Scientist: The surface this nanobody covers is a largely helical patch, mixing acidic and hydrophobic side chains, on a PIN domain-containing protein from Treponema.

The target is: MLLASDNGMLLYAVIDTNVLVSAFLKENSVPRYIIDYMYAGKIIPVYNEEIIAEYSAVLHRSKFCFPTESVDIAVDAIQEIGLKFDSISITEPIPDPKDIVFYAVTLNARKQFETYLITGNIKHFPANPFVVTPRQFLDILTQ

The starting nanobody is: DVQLQASGGGSVQAGGSLRLSCVASQNISSFIFLGWYRQVPGSQRERVALINSNRIKYAGSVEGRFTISRDNAKNSIYLQMNNLKPEDSAVYYCRALSKSNYWGQGTQVTVSS

Modelled complex:
Amino acid sequence: MLLASDNGMLLYAVIDTNVLVSAFLKENSVPRYIIDYMYAGKIIPVYNEEIIAEYSAVLHRSKFCFPTESVDIAVDAIQEIGLKFDSISITEPIPDPKDIVFYAVTLNARKQFETYLITGNIKHFPANPFVVTPRQFLDILTQ
Amino acid sequence: DVQLQASGGGSVQAGGSLRLSCVASQNISSFIFLGWYRQVPGSQRERVALINSNRIKYAGSVEGRFTISRDNAKNSIYLQMNNLKPEDSAVYYCRALSKSNYWGQGTQVTVSS
Repeated sequence: MLLASDNGMLLYAVIDTNVLVSAFLKENSVPRYIIDYMYAGKIIPVYNEEIIAEYSAVLHRSKFCFPTESVDIAVDAIQEIGLKFDSISITEPIPDPKDIVFYAVTLNARKQFETYLITGNIKHFPANPFVVTPRQFLDILTQ
Repeated sequence: DVQLQASGGGSVQAGGSLRLSCVASQNISSFIFLGWYRQVPGSQRERVALINSNRIKYAGSVEGRFTISRDNAKNSIYLQMNNLKPEDSAVYYCRALSKSNYWGQGTQVTVSS
């Protein structure tokens, strides 16, 4: 017998790094609300090691002046709360190589779970209903 | 500053049960998550169970045997451990994550065959 969450609706998401950056930059923003829902257990973050490494590398950049402990806590929380999925090969062209892992991990997770890719740069990815802006995702979560 | 006090460890034969407790010095409803971790000498600390506002998560090796719960009125979390196996022997630590990362001092669980 598996002990499962009592949550009525669980959504899975790969979160583009810039969404995390935006969440750190501005309270009362759509990206911040998404991260708060993730912490509350309503969104299950999906990641792999390459994505985690990018989160850490980008959020620690000196130009953002984010406190090191706050960044470390956020990255740790994603790993602890979330699910790890390996990247897979994709055939669709993605112009920026750094975007490939986000899309590929999303596709792999979608084999098992309804998984979205949350990004402010939806035009950087193949056109699919599961590639959504933060606003679009928040609308899905709160309907 | 948050203090976490873990207790309830001990020695038990395989198939037995133990209940771990962890009392926090402040209200636990504000944390991102609370959890139980365990460590054997020479290995990294591993996650056993997590609880947050809307979700509970278990390590696969303990699913179905262990149950995490919390009592916000007592600022406490618990780990009910049933059908214990020798490979469950470890020091068990409670953890609370918020704006900072807090760990309890650990409690030893020893399961003999």

With each chain numbered sequentially, not by an antibody scheme, how do they meet?

Colleague: Every structure and effect on binding here is a computer prediction, not a measurement. The binder's Phe33, Tyr37, Arg47, Leu50 and Lys57 surround target Glu80. CDR2 runs along the target backbone near Tyr39 and Ala40, while CDR3 reaches target Ile73, Asp76 and Ala77. Each candidate mutates the template, meaning the best nanobody so far.

Scientist: What do N54E and L97M do together?

Colleague: Predicted affinity decreases. In CDR2, Glu54 keeps a backbone pairing with target Ala40 but loses Asn54's other hydrogen bonds, to target Ser5, Asn7 and Ala40. In CDR3, Met97 retains leucine's contacts and adds target Asp76, while binder Arg95 gains a salt bridge to target Glu80. Either mutation could be responsible.

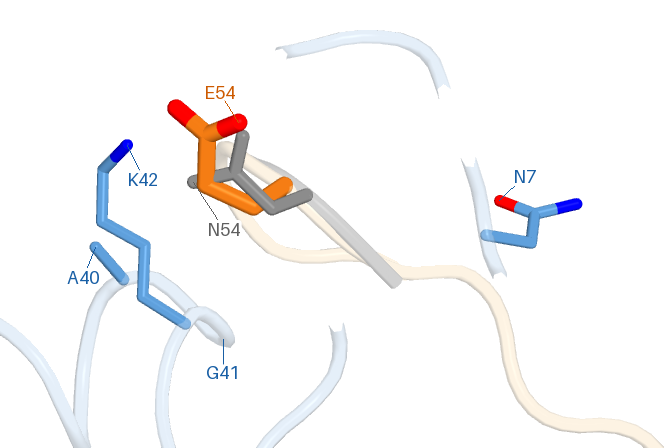
N54E near target Asn7, Ala40, Gly41 and Lys42, with the old side chain gray, the new one orange and target residues blue. The close-ups each come from a single predicted structure, whose polar contacts are dashed; a bond that most other predictions lack is treated as absent in the text.

Scientist: And Y58H with R95Y?

Colleague: That candidate ranks far worse. In the template, binder Tyr58 rests against target Leu3, and binder Arg95 forms a salt bridge with target Asp76. The mutant cannot be placed reliably, so its contacts are unknown. Removing a positive charge beside an acidic helix is a plausible cause, though not an isolated one.

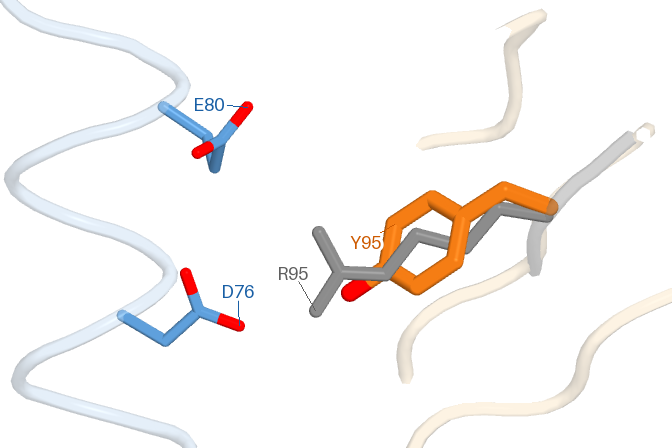
R95Y laid onto the template's pose, with target Asp76 and Glu80.

Scientist: What about L50F and N52S in CDR2?

Colleague: They bring a large predicted loss. Binder Leu50 lies against target Glu80, and binder Asn52 hydrogen-bonds to the backbone of target Tyr39. No dependable arrangement emerges afterward. Phenylalanine may be too bulky, or serine too short.

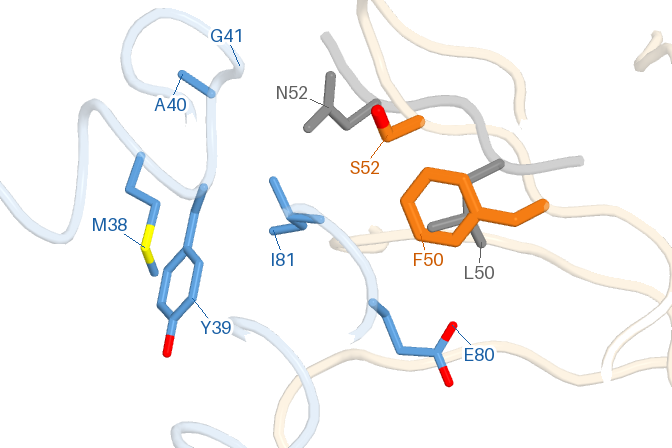
L50F and N52S near target Tyr39, Ala40, Glu80 and Ile81.

Scientist: How does F33M with N54Q fare?

Colleague: Computed binding goes down. In CDR1, Phe33 covers target Glu80 and Ile81, but methionine keeps only Glu80. Binder Gln54 loses asparagine's hydrogen bonds, and its neighbors Asn52 and Ser53 lose their contacts with target Tyr39 and Ala40. Binder Arg95 again gains a bridge to target Glu80, but poorer hydrophobic cover or a disturbed CDR2 may outweigh that.

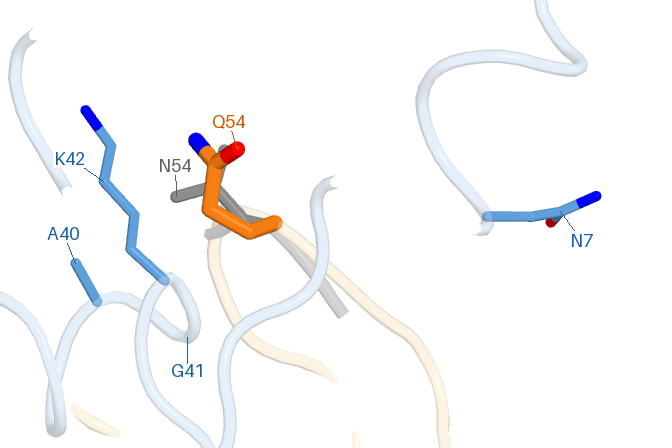
N54Q beside target Asn7, Ala40, Gly41 and Lys42.

Scientist: And S98G alone?

Colleague: Predicted affinity increases, and this becomes the template. This CDR3 position only grazes target Ile73 before and after, so contacts don't explain the gain. Glycine may let the loop bend more comfortably.

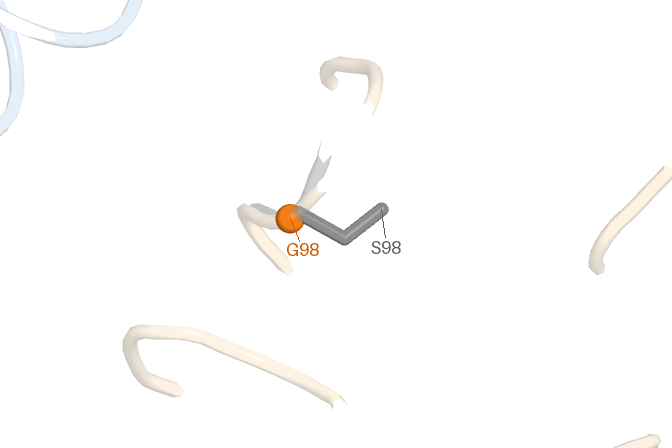
S98G, with no target residue close enough to draw.

Scientist: What happens with R55L?

Colleague: It ranks worse. Binder Arg55 leans on target Ile44 and hydrogen-bonds to the backbone of target Ile81. With leucine, the nanobody sits differently, and position 55 meets target Tyr39 through packing and a backbone hydrogen bond. Arginine's long reach and polar tip may help set the original orientation.

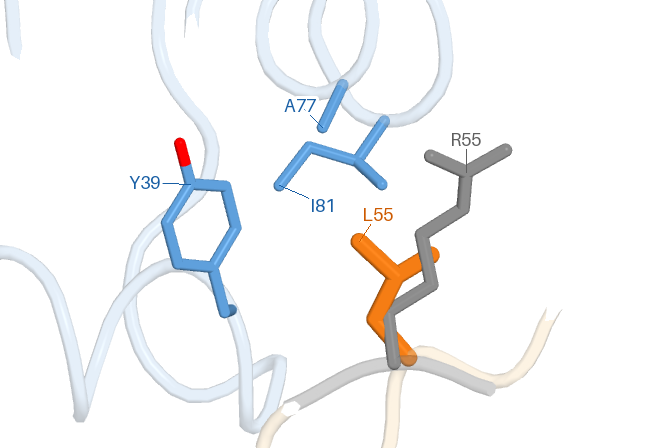
R55L, with the old binder laid onto the new pose, near target Tyr39, Ala77 and Ile81.

Scientist: What about L34M with N101S?

Colleague: The pair gives a predicted gain, and both join the template. Neither leucine nor methionine at CDR1 position 34 keeps in contact with the target. In CDR3, Asn101 brushes target Glu69, whereas serine brushes target Ile73. Target Ala40 actually loses its contact with binder Ser53 and its backbone pairing with binder Asn54. These changes don't account for the gain, and neither mutation can be credited alone.

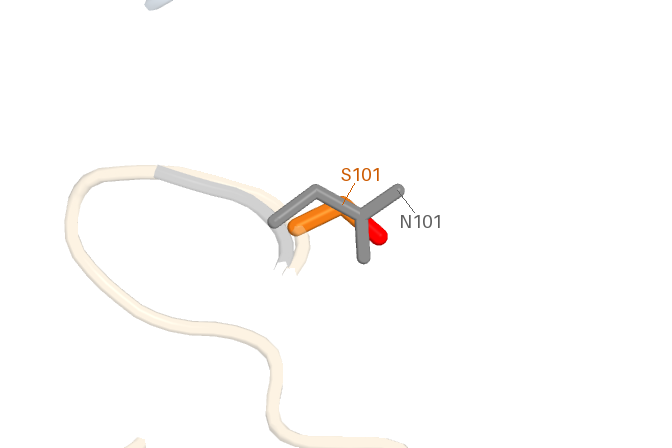
N101S, with no target residue within drawing distance.

Scientist: And F33L together with S100D?

Colleague: Computed binding goes down sharply. Binder Leu33 keeps target Ile81 but gives up target Glu80, against which binder Tyr37 also stops packing. In CDR3, Ser100 hydrogen-bonds to target Glu69, while aspartate merely skims target Ile73. The missing aromatic ring could matter, as could repulsion between acids.

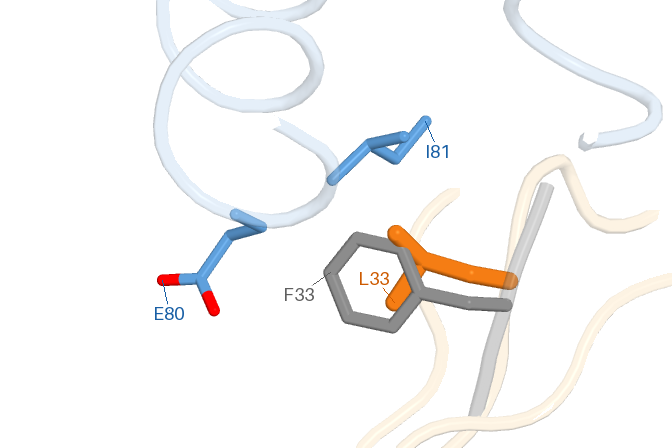
F33L beside target Glu80 and Ile81.

Scientist: What does S101W do?

Colleague: It is predicted to be very damaging. Where serine hardly reaches the target, tryptophan hydrogen-bonds to target Asp76 and presses against it and Glu80. Binder Arg47 and Asn52 also gain hydrogen bonds to the target backbone, but binder Leu50 loses target Glu80. The large ring may disrupt the fit around that glutamate despite the added contacts.

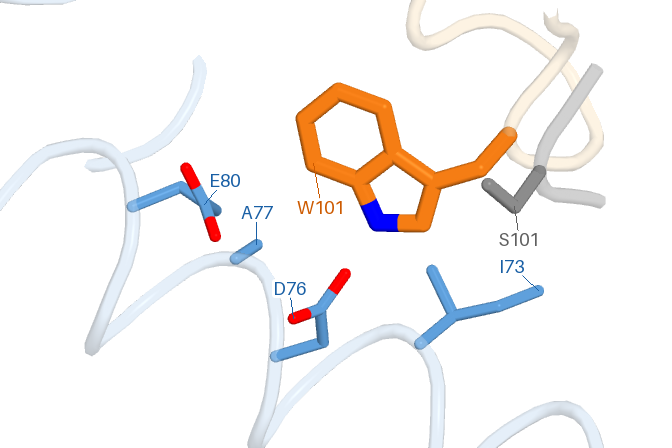
S101W near target Ile73, Asp76, Ala77 and Glu80.

Scientist: How about N52D with L97F?

Colleague: Predicted affinity decreases steeply. Binder Asn52 hydrogen-bonds to the target backbone at Tyr39, and binder Leu97 nestles against target Ile73 and Ala77. The mutant's placement is too uncertain to give contacts. Aspartate lacks asparagine's hydrogen-bond donor and phenylalanine may crowd the helix, so either could contribute.

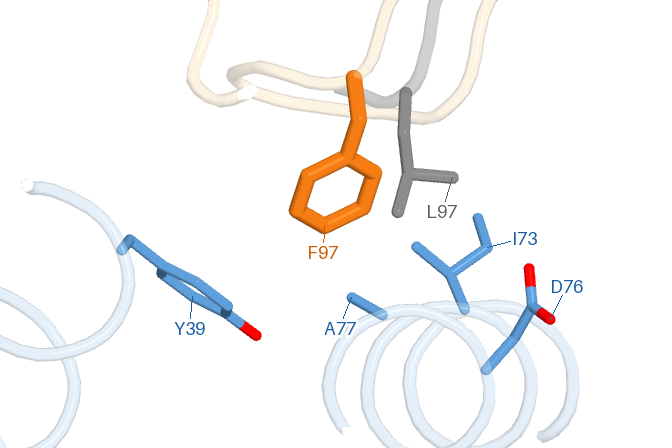
L97F with target Tyr39, Ile73, Asp76 and Ala77.

Scientist: And I32V with K57Y?

Colleague: This ranks far worse. Binder Val32 touches target Tyr39, as isoleucine does. Binder Tyr57, however, trades lysine's hydrogen bonds to the backbone of target Glu80 and Gly82 for packing against Ile81. Binder Arg55 also loses its bond to target Ile81, although other contacts form. I suspect the lost lysine, whose amine suits backbone carbonyls, but the pair doesn't establish that.

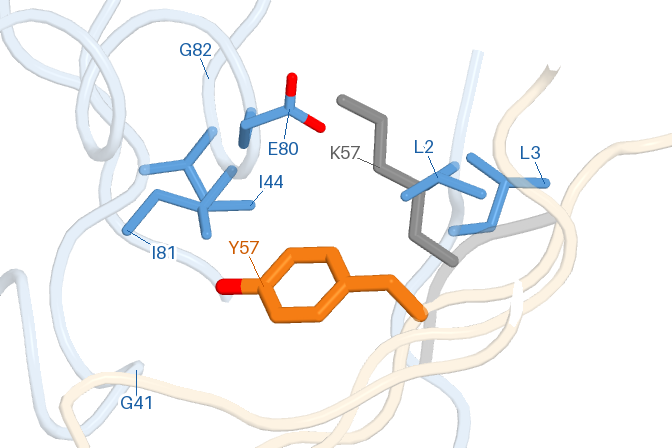
K57Y near target Ile44, Glu80, Ile81 and Gly82.

Scientist: What about S100K?

Colleague: Computed binding is about level, and the template stays. Serine's hydrogen bond to target Glu69 gives way to simple packing, with no salt bridge despite the opposite charges.

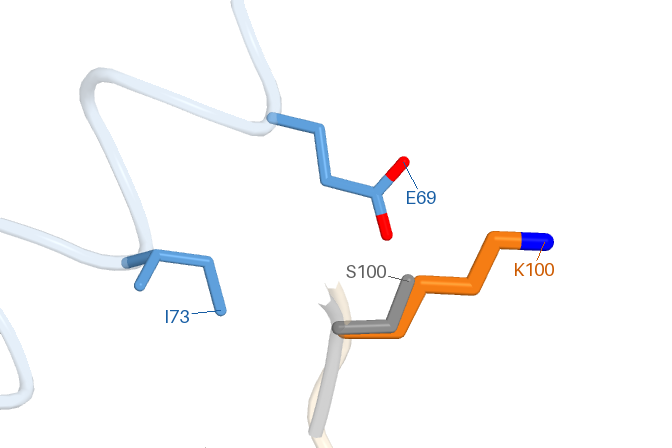
S100K beside target Glu69 and Ile73.

Scientist: And S100Y?

Colleague: It is predicted to be tolerated, without a gain, so serine remains. Tyrosine also rests against target Glu69, suggesting that serine's hydrogen bond is replaceable.

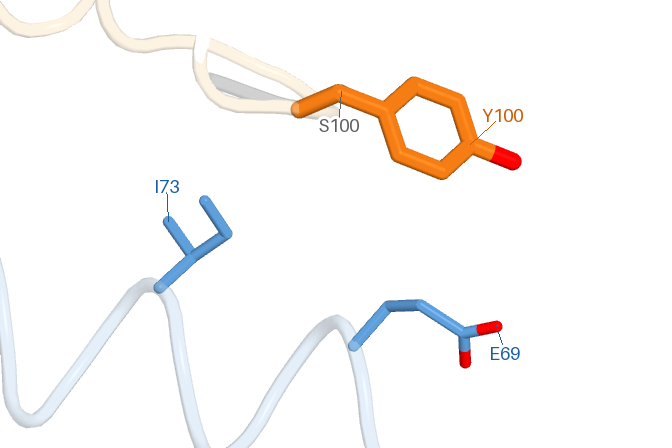
S100Y beside target Glu69 and Ile73.

Scientist: What happens with S53G?

Colleague: Computed binding goes up, making this the template. In CDR2, Ser53 has no lasting target contact, while glycine lightly touches target Ala40. Binder Asn52 now also meets target Ile81, and binder Asn54 releases target Ala40, Gly41 and Lys42. Glycine may allow the loop to settle into a better fit.

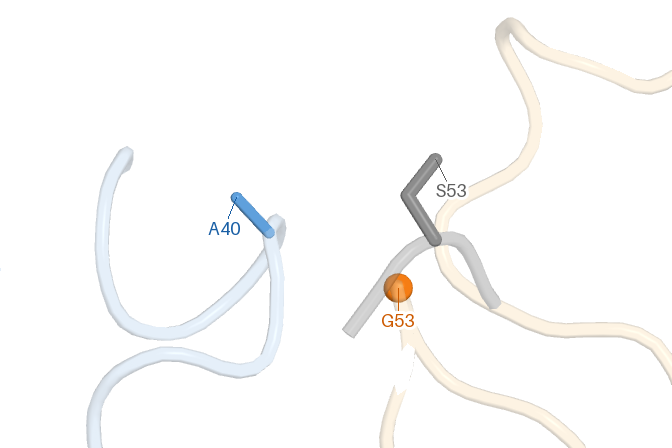
S53G beside target Ala40.

Scientist: How does S100Y fare on this template?

Colleague: It ranks about the same and isn't kept. Packing again replaces the hydrogen bond to target Glu69, apparently an even exchange.

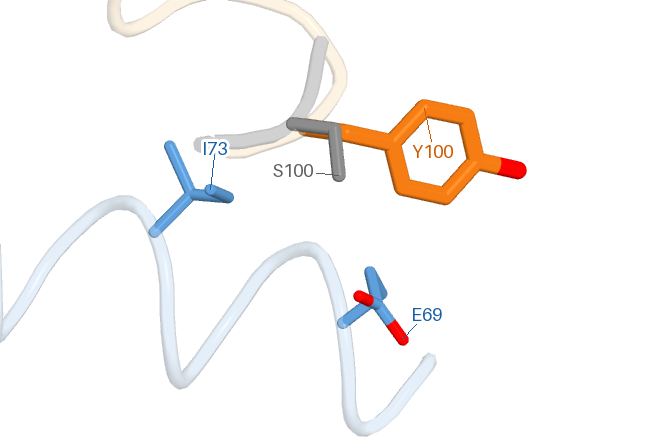
S100Y with target Glu69 and Ile73.

Scientist: Which design is best overall?

Colleague: The one carrying L34M, S53G, S98G and N101S. It ranks far better than the start, and its interface is predicted with confidence.

Its sequence is: DVQLQASGGGSVQAGGSLRLSCVASQNISSFIFMGWYRQVPGSQRERVALINGNRIKYAGSVEGRFTISRDNAKNSIYLQMNNLKPEDSAVYYCRALGKSSYWGQGTQVTVSS

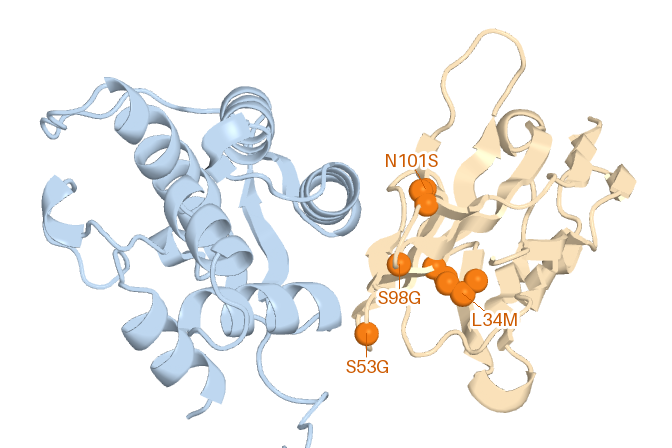
The final complex, with the target pale blue, the binder pale orange and side chains that differ from the start as orange spheres.

Scientist: So what does this target want from a binder?

Colleague: The predictions favor enclosing target Glu80 with the binder's aromatic Phe33, hydrogen-bonding Tyr37, positive Arg47 and aliphatic Leu50. They favor hydrogen-bond donors facing the target backbone: binder Asn52 for Tyr39, Arg55 for Ile81, and Lys57 for Glu80 and Gly82. Binder Arg95 supplies a countercharge for target Asp76, while binder Ile32 and Leu97 give hydrophobic cover to target Tyr39, Ile73 and Ala77.

The predicted gains come at binder positions with little direct contact: glycine at 53 and 98, and Met34 with Ser101. Position 100 accepts serine, lysine or tyrosine. The clearest things to avoid are tryptophan at 101 and leucine at 55. Replacing the other main contact residues also looks risky where tried, though that evidence comes only from paired mutations.